Engineer: The target is MarR, a DNA-binding transcriptional repressor from Pseudomonadota.

Target sequence: MAPLGLKNTQYSLLSHVVRLGPIRPGDLARHMRLDASTLTRNLQPLLVQGWVALGPGDDARSRLVEATESGQAKRAEAQRAWKQAQLALNARLGPAQVVALHALIDDCLARLDDAEEDDSDA

Starting binder: MSEEDLELLNLAEGGGFEDEDFYKRLYRFVEKAEGLSEEEQRLVKRAFSLLKAYISYIASEFQ

Predicted complex (target, then binder):
């Protein structure tokens, strides 16, 4: 595997900071459906590595977390590794199997949407 | 929703792969499965298990 030095939880958190930041840690935790103490603990390694930083917000009482340039670069590196892993899996499955998986998911969603739409006069 | 399902959902949302709609479909499955009747859950259980296995495999190969 790529020598990235990132755990899955670190990649997930860094990715959300890149996409959503600058953001209050409390709002970030809500977006990720994590409690605040877990989010704060998970941020510490990223802060130590310099991939994210805490800074002041528009409100002097709030602080915002955002990805640094180093953090954005690290996320981009990890994202390429994620894409390579997915491509490798797709190659092992073969295109017919990947198409079949997507079709099954689409069919299931269509059936679920039809069931909900039966309340068309409610 | 289990903590494991939530972690996979957050990981898929962050992954940003060539087929980015994949994580949106995972989100919809998770939300709909929680609100489904037992019969409807049986209908989608296979697809959800396969999708979850697919994402989990990528996650295991990634880290």

Analyst: Every structure and effect here is predicted, and none rests on a binding measurement.

Engineer: Does K32H undermine what the starting binder, our first reference, is predicted to do well?

Analyst: No, it keeps pace. In the binder's second helix, K32 forms salt bridges with the target's D113 and E116. Histidine instead rests against the target's L112 and E116, and binder L11 picks up target S12. The new packing may offset the lost charge pairing. The reference keeps K32.

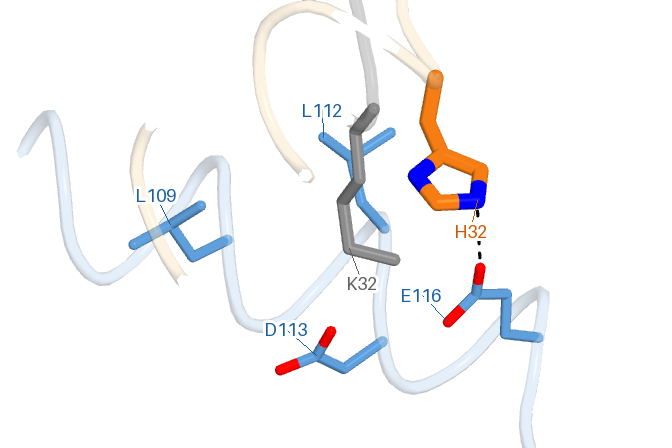
K32H beside target L112, D113 and E116, with the old side chain gray, the new one orange and the target's residues blue. These views use one predicted model apiece and draw its polar contacts as dashes; some don't hold up in repeat predictions, and the text doesn't count them.

Engineer: Does K32F weaken or strengthen the predicted association?

Analyst: It weakens it, and the mutant has no reliable docked arrangement. Histidine also gives up the salt bridges, so their loss alone is an unlikely cause. A larger, wholly nonpolar ring may suit this acidic patch less well. K32 stays.

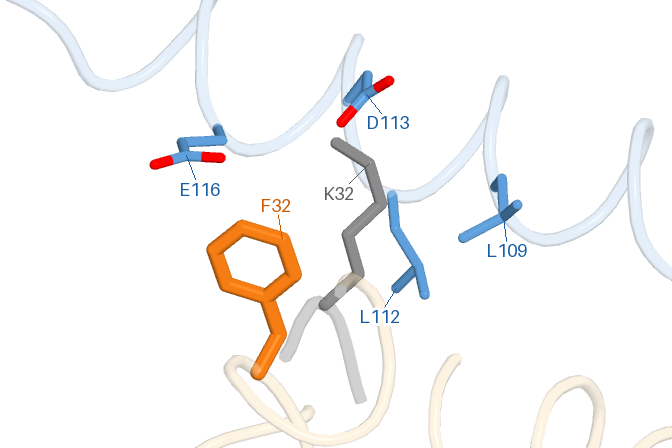
K32F with target L109, L112, D113 and E116.

Engineer: Weaker or stronger in the model: the binder with D19Y?

Analyst: Stronger. D19, early in the second helix, has no lasting contact with the target. Tyrosine lies against the target's L101, H102 and I105 and hydrogen-bonds to H102, plausibly because it offers both a broad nonpolar face and a polar tip. Binder F22 also reaches target C108 and L109, and binder E18 bonds to target Q86, though binder G14 and F29 lose contacts. This mutant becomes the reference.

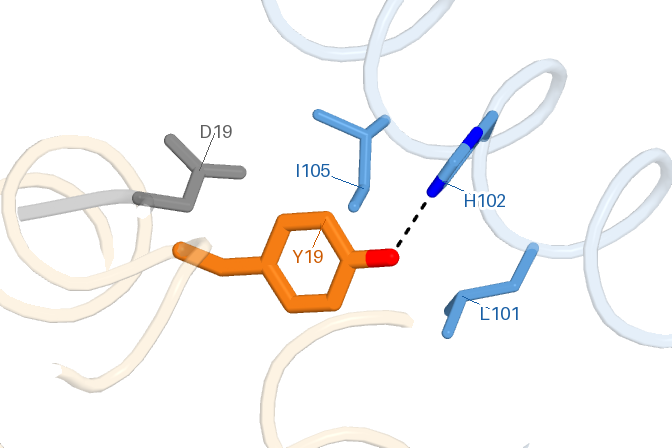
D19Y with target L101, H102 and I105, the old binder laid onto the new pose.

Engineer: Does R25L improve predicted binding?

Analyst: No, it makes it far worse. In the reference, R25 extends from the second helix to pack against the target's L112 and pair with its D113 and E116. With leucine, the binder's placement becomes uncertain. This acidic stretch probably needs arginine's reach and positive charge, so R25 stays.

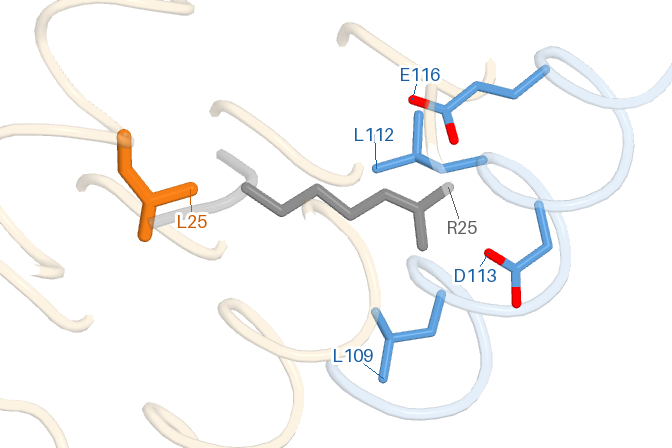
R25L overlaid on the reference pose, with target L112, D113 and E116.

Engineer: Before I put Y19Q on the order sheet, is it expected to hurt binding?

Analyst: Yes, predicted binding suffers badly, and no convincing complex emerges. Glutamine can hydrogen-bond, but lacks the ring that tyrosine lays across the target's L101, H102 and I105. Since aspartate also does worse here than tyrosine, polarity alone seems insufficient. The reference keeps Y19.

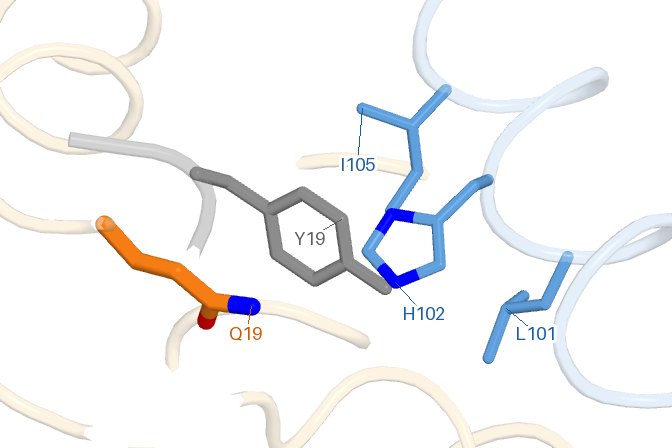
Y19Q with target L101, H102 and I105.

Engineer: Briefly: E31Q and predicted binding?

Analyst: It impairs it. E31, in the second helix, forms a salt bridge with the target's R33, whereas neutral glutamine holds no steady contact. New packing of binder F17 on target Q86 and binder A59 on target W82 does not make up the difference. The negative charge may matter, though this need not be through the bridge alone. E31 stays.

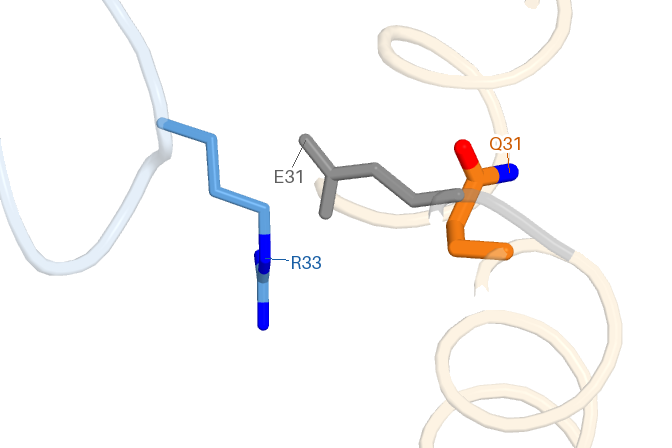
E31Q with target R33.

Engineer: Does F62W undermine the reference's predicted hold on the target?

Analyst: No, it holds about level. At the end of the third helix, F62 sits among the target's M1, Y11, A78, A81 and W82. Tryptophan retains only M1 and A81. The site appears to tolerate either aromatic, although the contacts don't explain why the reduced packing costs nothing evident. The reference keeps F62.

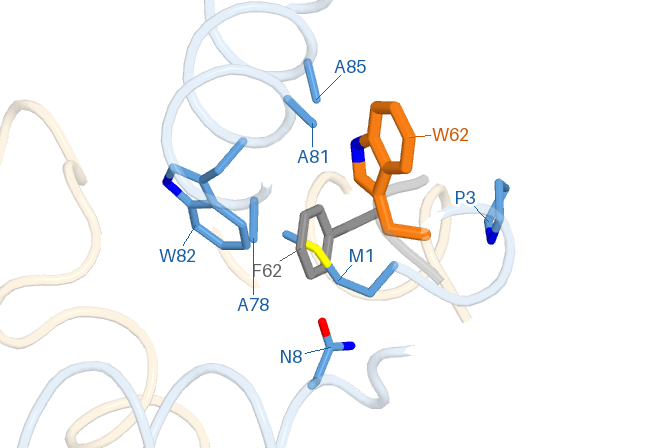
F62W with target M1, A78, A81 and W82.

Engineer: Does F17E weaken or strengthen the modelled association?

Analyst: It strengthens it greatly. F17, at the start of the second helix, only grazes the target's W82 and Q86, and glutamate makes no stable contact. Further along, binder L26 now packs against target I105 and L109, and binder F22 trades target C108 for D106. Binder Y19 leaves target L101 and I105.

The benefit therefore looks indirect. Glutamate removes an underused greasy ring, and negative charge generally suits a helix's beginning, which may help this helix settle. This mutant is the new reference, carrying F17E and D19Y.

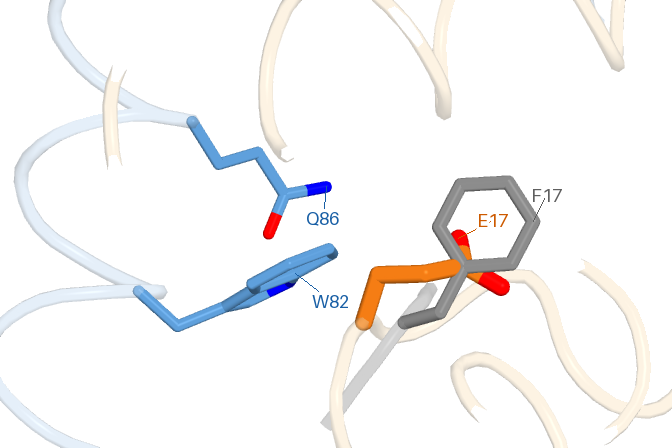
F17E with target W82 and Q86.

Engineer: Weaker or stronger, as predicted: the binder with G14A?

Analyst: Stronger. G14, late in the first helix, makes backbone hydrogen bonds to the target's S15 and R75. Alanine bonds through its backbone to the target's Y11 and R75, and adds packing against Y11 and S12. Its methyl probably fills a small gap while steadying the helix. Binder N10 gains a bond to target R33 and binder L50 meets target L104, while binder L11, E18 and I58 each give up some contact. G14A joins the reference.

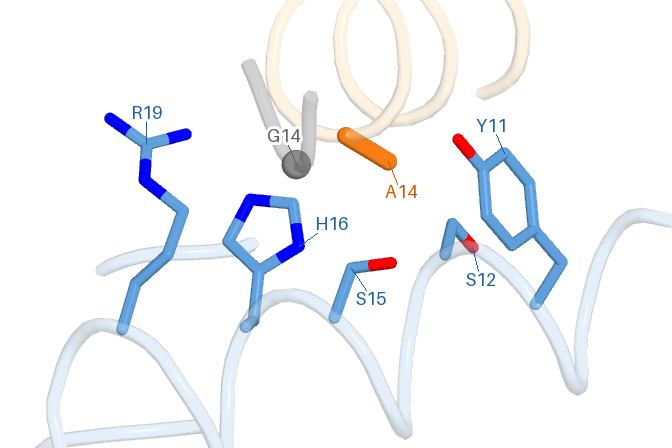
G14A with target Y11, S12 and S15.

Engineer: Does G15F improve binding in the prediction?

Analyst: No, it makes it much worse. Binder G15 just brushes the target's Y11, Q79 and W82. Phenylalanine does pack against Y11 and W82, but the binder loses the bonds from its A14 to target R75 and its N10 to target R33, along with its I55 contact with target W82. The ring may crowd its neighbours, or this helix end may need glycine's flexibility. G15 stays.

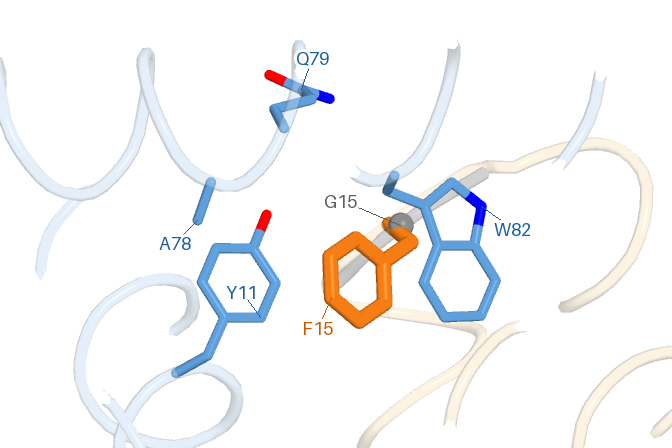
G15F with target Y11, Q79 and W82.

Engineer: Before I order V44Y, do the predictions say it hurts binding?

Analyst: Yes, severely. V44, in the third helix, packs against the target's C108 and L112. Tyrosine keeps that packing and adds hydrogen bonds to their backbone, yet binder L9, N10 and E13 all lose the target's R33. The larger side chain may shift the whole binder, buying local contacts at the expense of distant ones. The reference keeps V44.

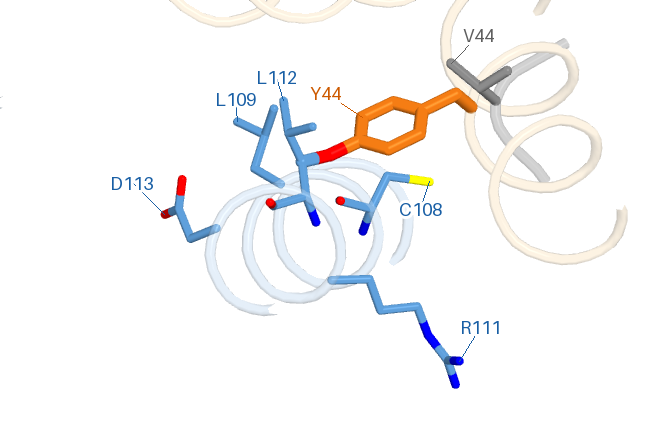
V44Y with target C108 and L112.

Engineer: In short: F29L and expected binding?

Analyst: No real effect. F29, in the second helix, covers the target's L109, L112, D113 and E116, while leucine touches only L112 and D113. Binder A47 gains target L104, but other contacts go, including the salt bridge from binder R28 to target E116. A smaller hydrophobic side chain seems adequate here. With no gain, F29 stays.

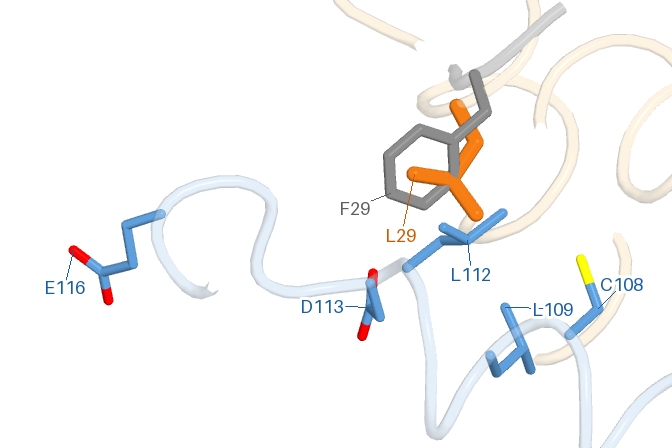
F29L with target L109, L112, D113 and E116.

Engineer: Does K52L undermine what the reference achieves in the model?

Analyst: Yes, heavily, leaving no dependable binding pose. K52, in the third helix, has no persistent target contact, so contacts don't explain this. Lysine may support the binder's own fold or charge balance. It is retained.

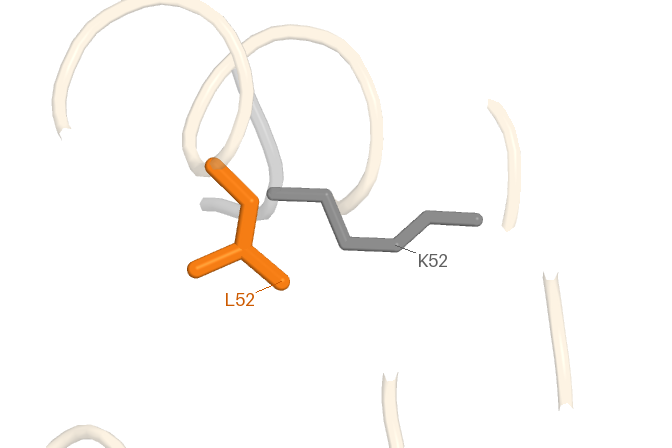
K52L overlaid on the reference pose, with no target residue close enough to draw.

Engineer: Does E31V weaken or strengthen the computed association?

Analyst: It weakens it. In the present reference, E31 no longer holds a steady target contact, and neither does valine. The only contact lost is between binder L50 and target L104. Valine is a poor helix former, but glutamine is a good one and also does worse, so glutamate's charge may be useful even without a fixed partner. E31 stays.

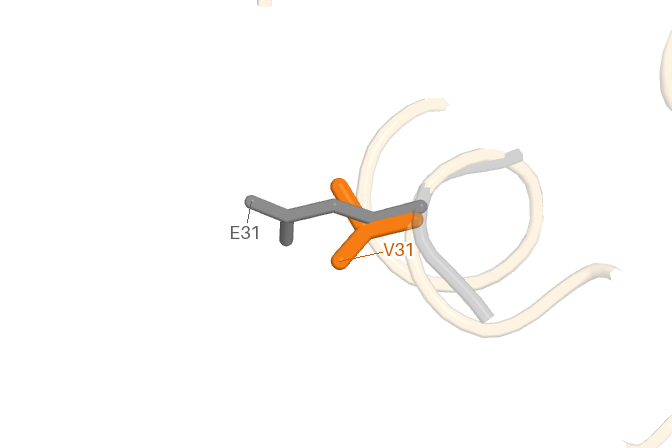
E31V, with no target residue close enough to draw.

Engineer: Weaker or stronger, by prediction: the binder with L11K?

Analyst: Far weaker. L11, in the first helix, packs against the target's N8 and W82, and the lysine mutant finds no trustworthy placement. Putting a charged group where leucine covers the tryptophan likely costs both hydrophobic packing and hydration. The reference keeps L11.

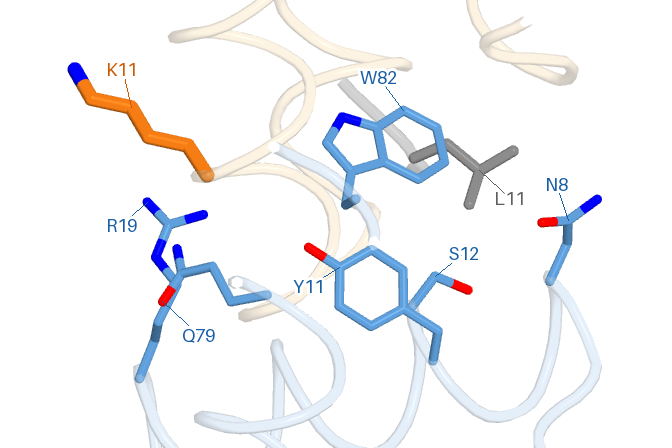
L11K overlaid on the reference pose, with target N8 and W82.

Engineer: Does L26V improve modelled binding?

Analyst: No, it worsens it sharply. From the second helix, L26 reaches the target's I105 and L109. Valine keeps neither contact, and binder N10 loses its bond to target R33. Being hydrophobic is apparently not enough: valine is probably too short to reach this surface. L26 stays.

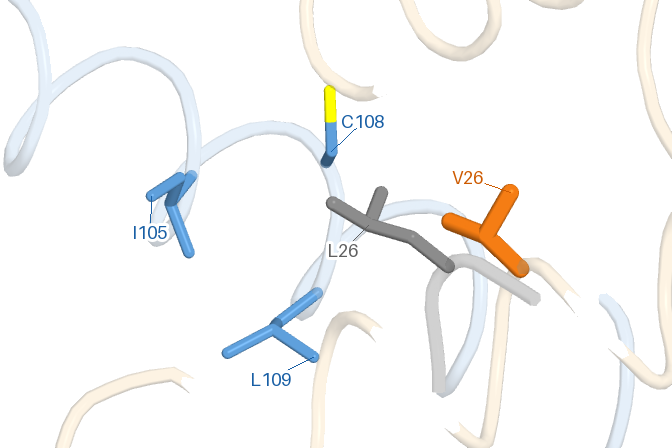
L26V with target I105 and L109.

Engineer: Before Q63D goes on the order sheet, is it predicted to hurt binding?

Analyst: Yes, it does hurt. Q63, the binder's terminal residue, packs against the target's K7 and N8 and hydrogen-bonds to both the side chain and backbone of N8. Aspartate only rests against N8. Binder E7, I58 and F62 gain packing, but binder N10 loses its bond to target R33. Aspartate is shorter and lacks glutamine's hydrogen-bond-donating amide, which plausibly explains the lost bonds to N8. Q63 stays.

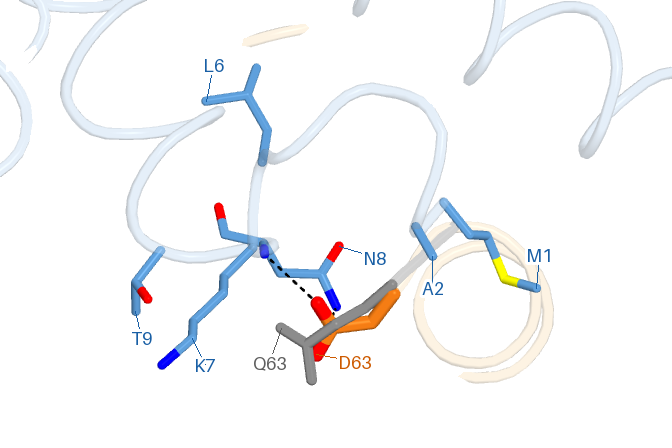
Q63D with target K7 and N8.

Engineer: Which design comes out best overall?

Analyst: The reference carrying G14A, F17E and D19Y. It is predicted to bind far better than the starting design, with a confidently modelled interface.

Final binder: MSEEDLELLNLAEAGGEEYEDFYKRLYRFVEKAEGLSEEEQRLVKRAFSLLKAYISYIASEFQ

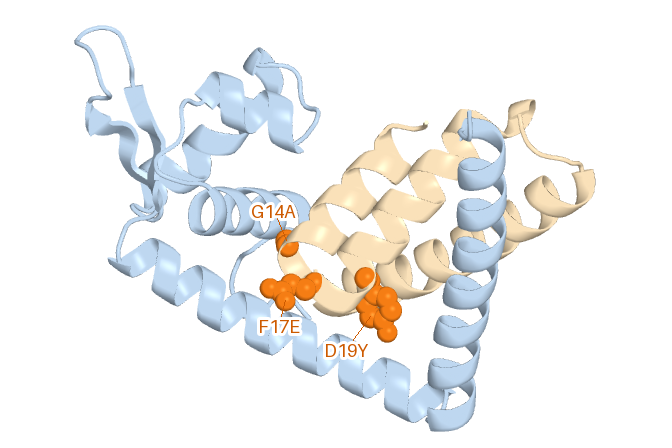
The whole final complex, with the target pale blue, the binder pale orange and the side chains that differ from the start as orange spheres.

Engineer: What does this target want from a binder?

Analyst: The predictions favor well-fitted hydrophobic side chains along the target's I105, C108, L109 and L112. On the binder, that means leucine's reach at 26, a compact valine at 44, and phenylalanine or leucine at 29. Beside these, they favor binder R25 facing the acidic patch at target D113 and E116, lysine or histidine at binder position 32, and binder Y19 against target H102.

Around the target's N8, Y11 and W82, they favor binder L11, the small A14 and G15, an aromatic at 62 and the amide of Q63. Binder N10 and E13 engage target H16 and R33, while binder Y54, Y57 and I58 cover the target's W82 to L93 stretch and nearby residues, though no mutant tests these positions.

The predictions also favor the binder's charged E17, E31 and K52, despite their lack of steady target contacts in the final design. They argue against bulky rings at binder positions 15, 17, 32 and 44, a charge at 11, shorter side chains at 25, 26 and 63, and losing the ring at 19. An added local contact is worth having only if the rest of the interface stays well seated.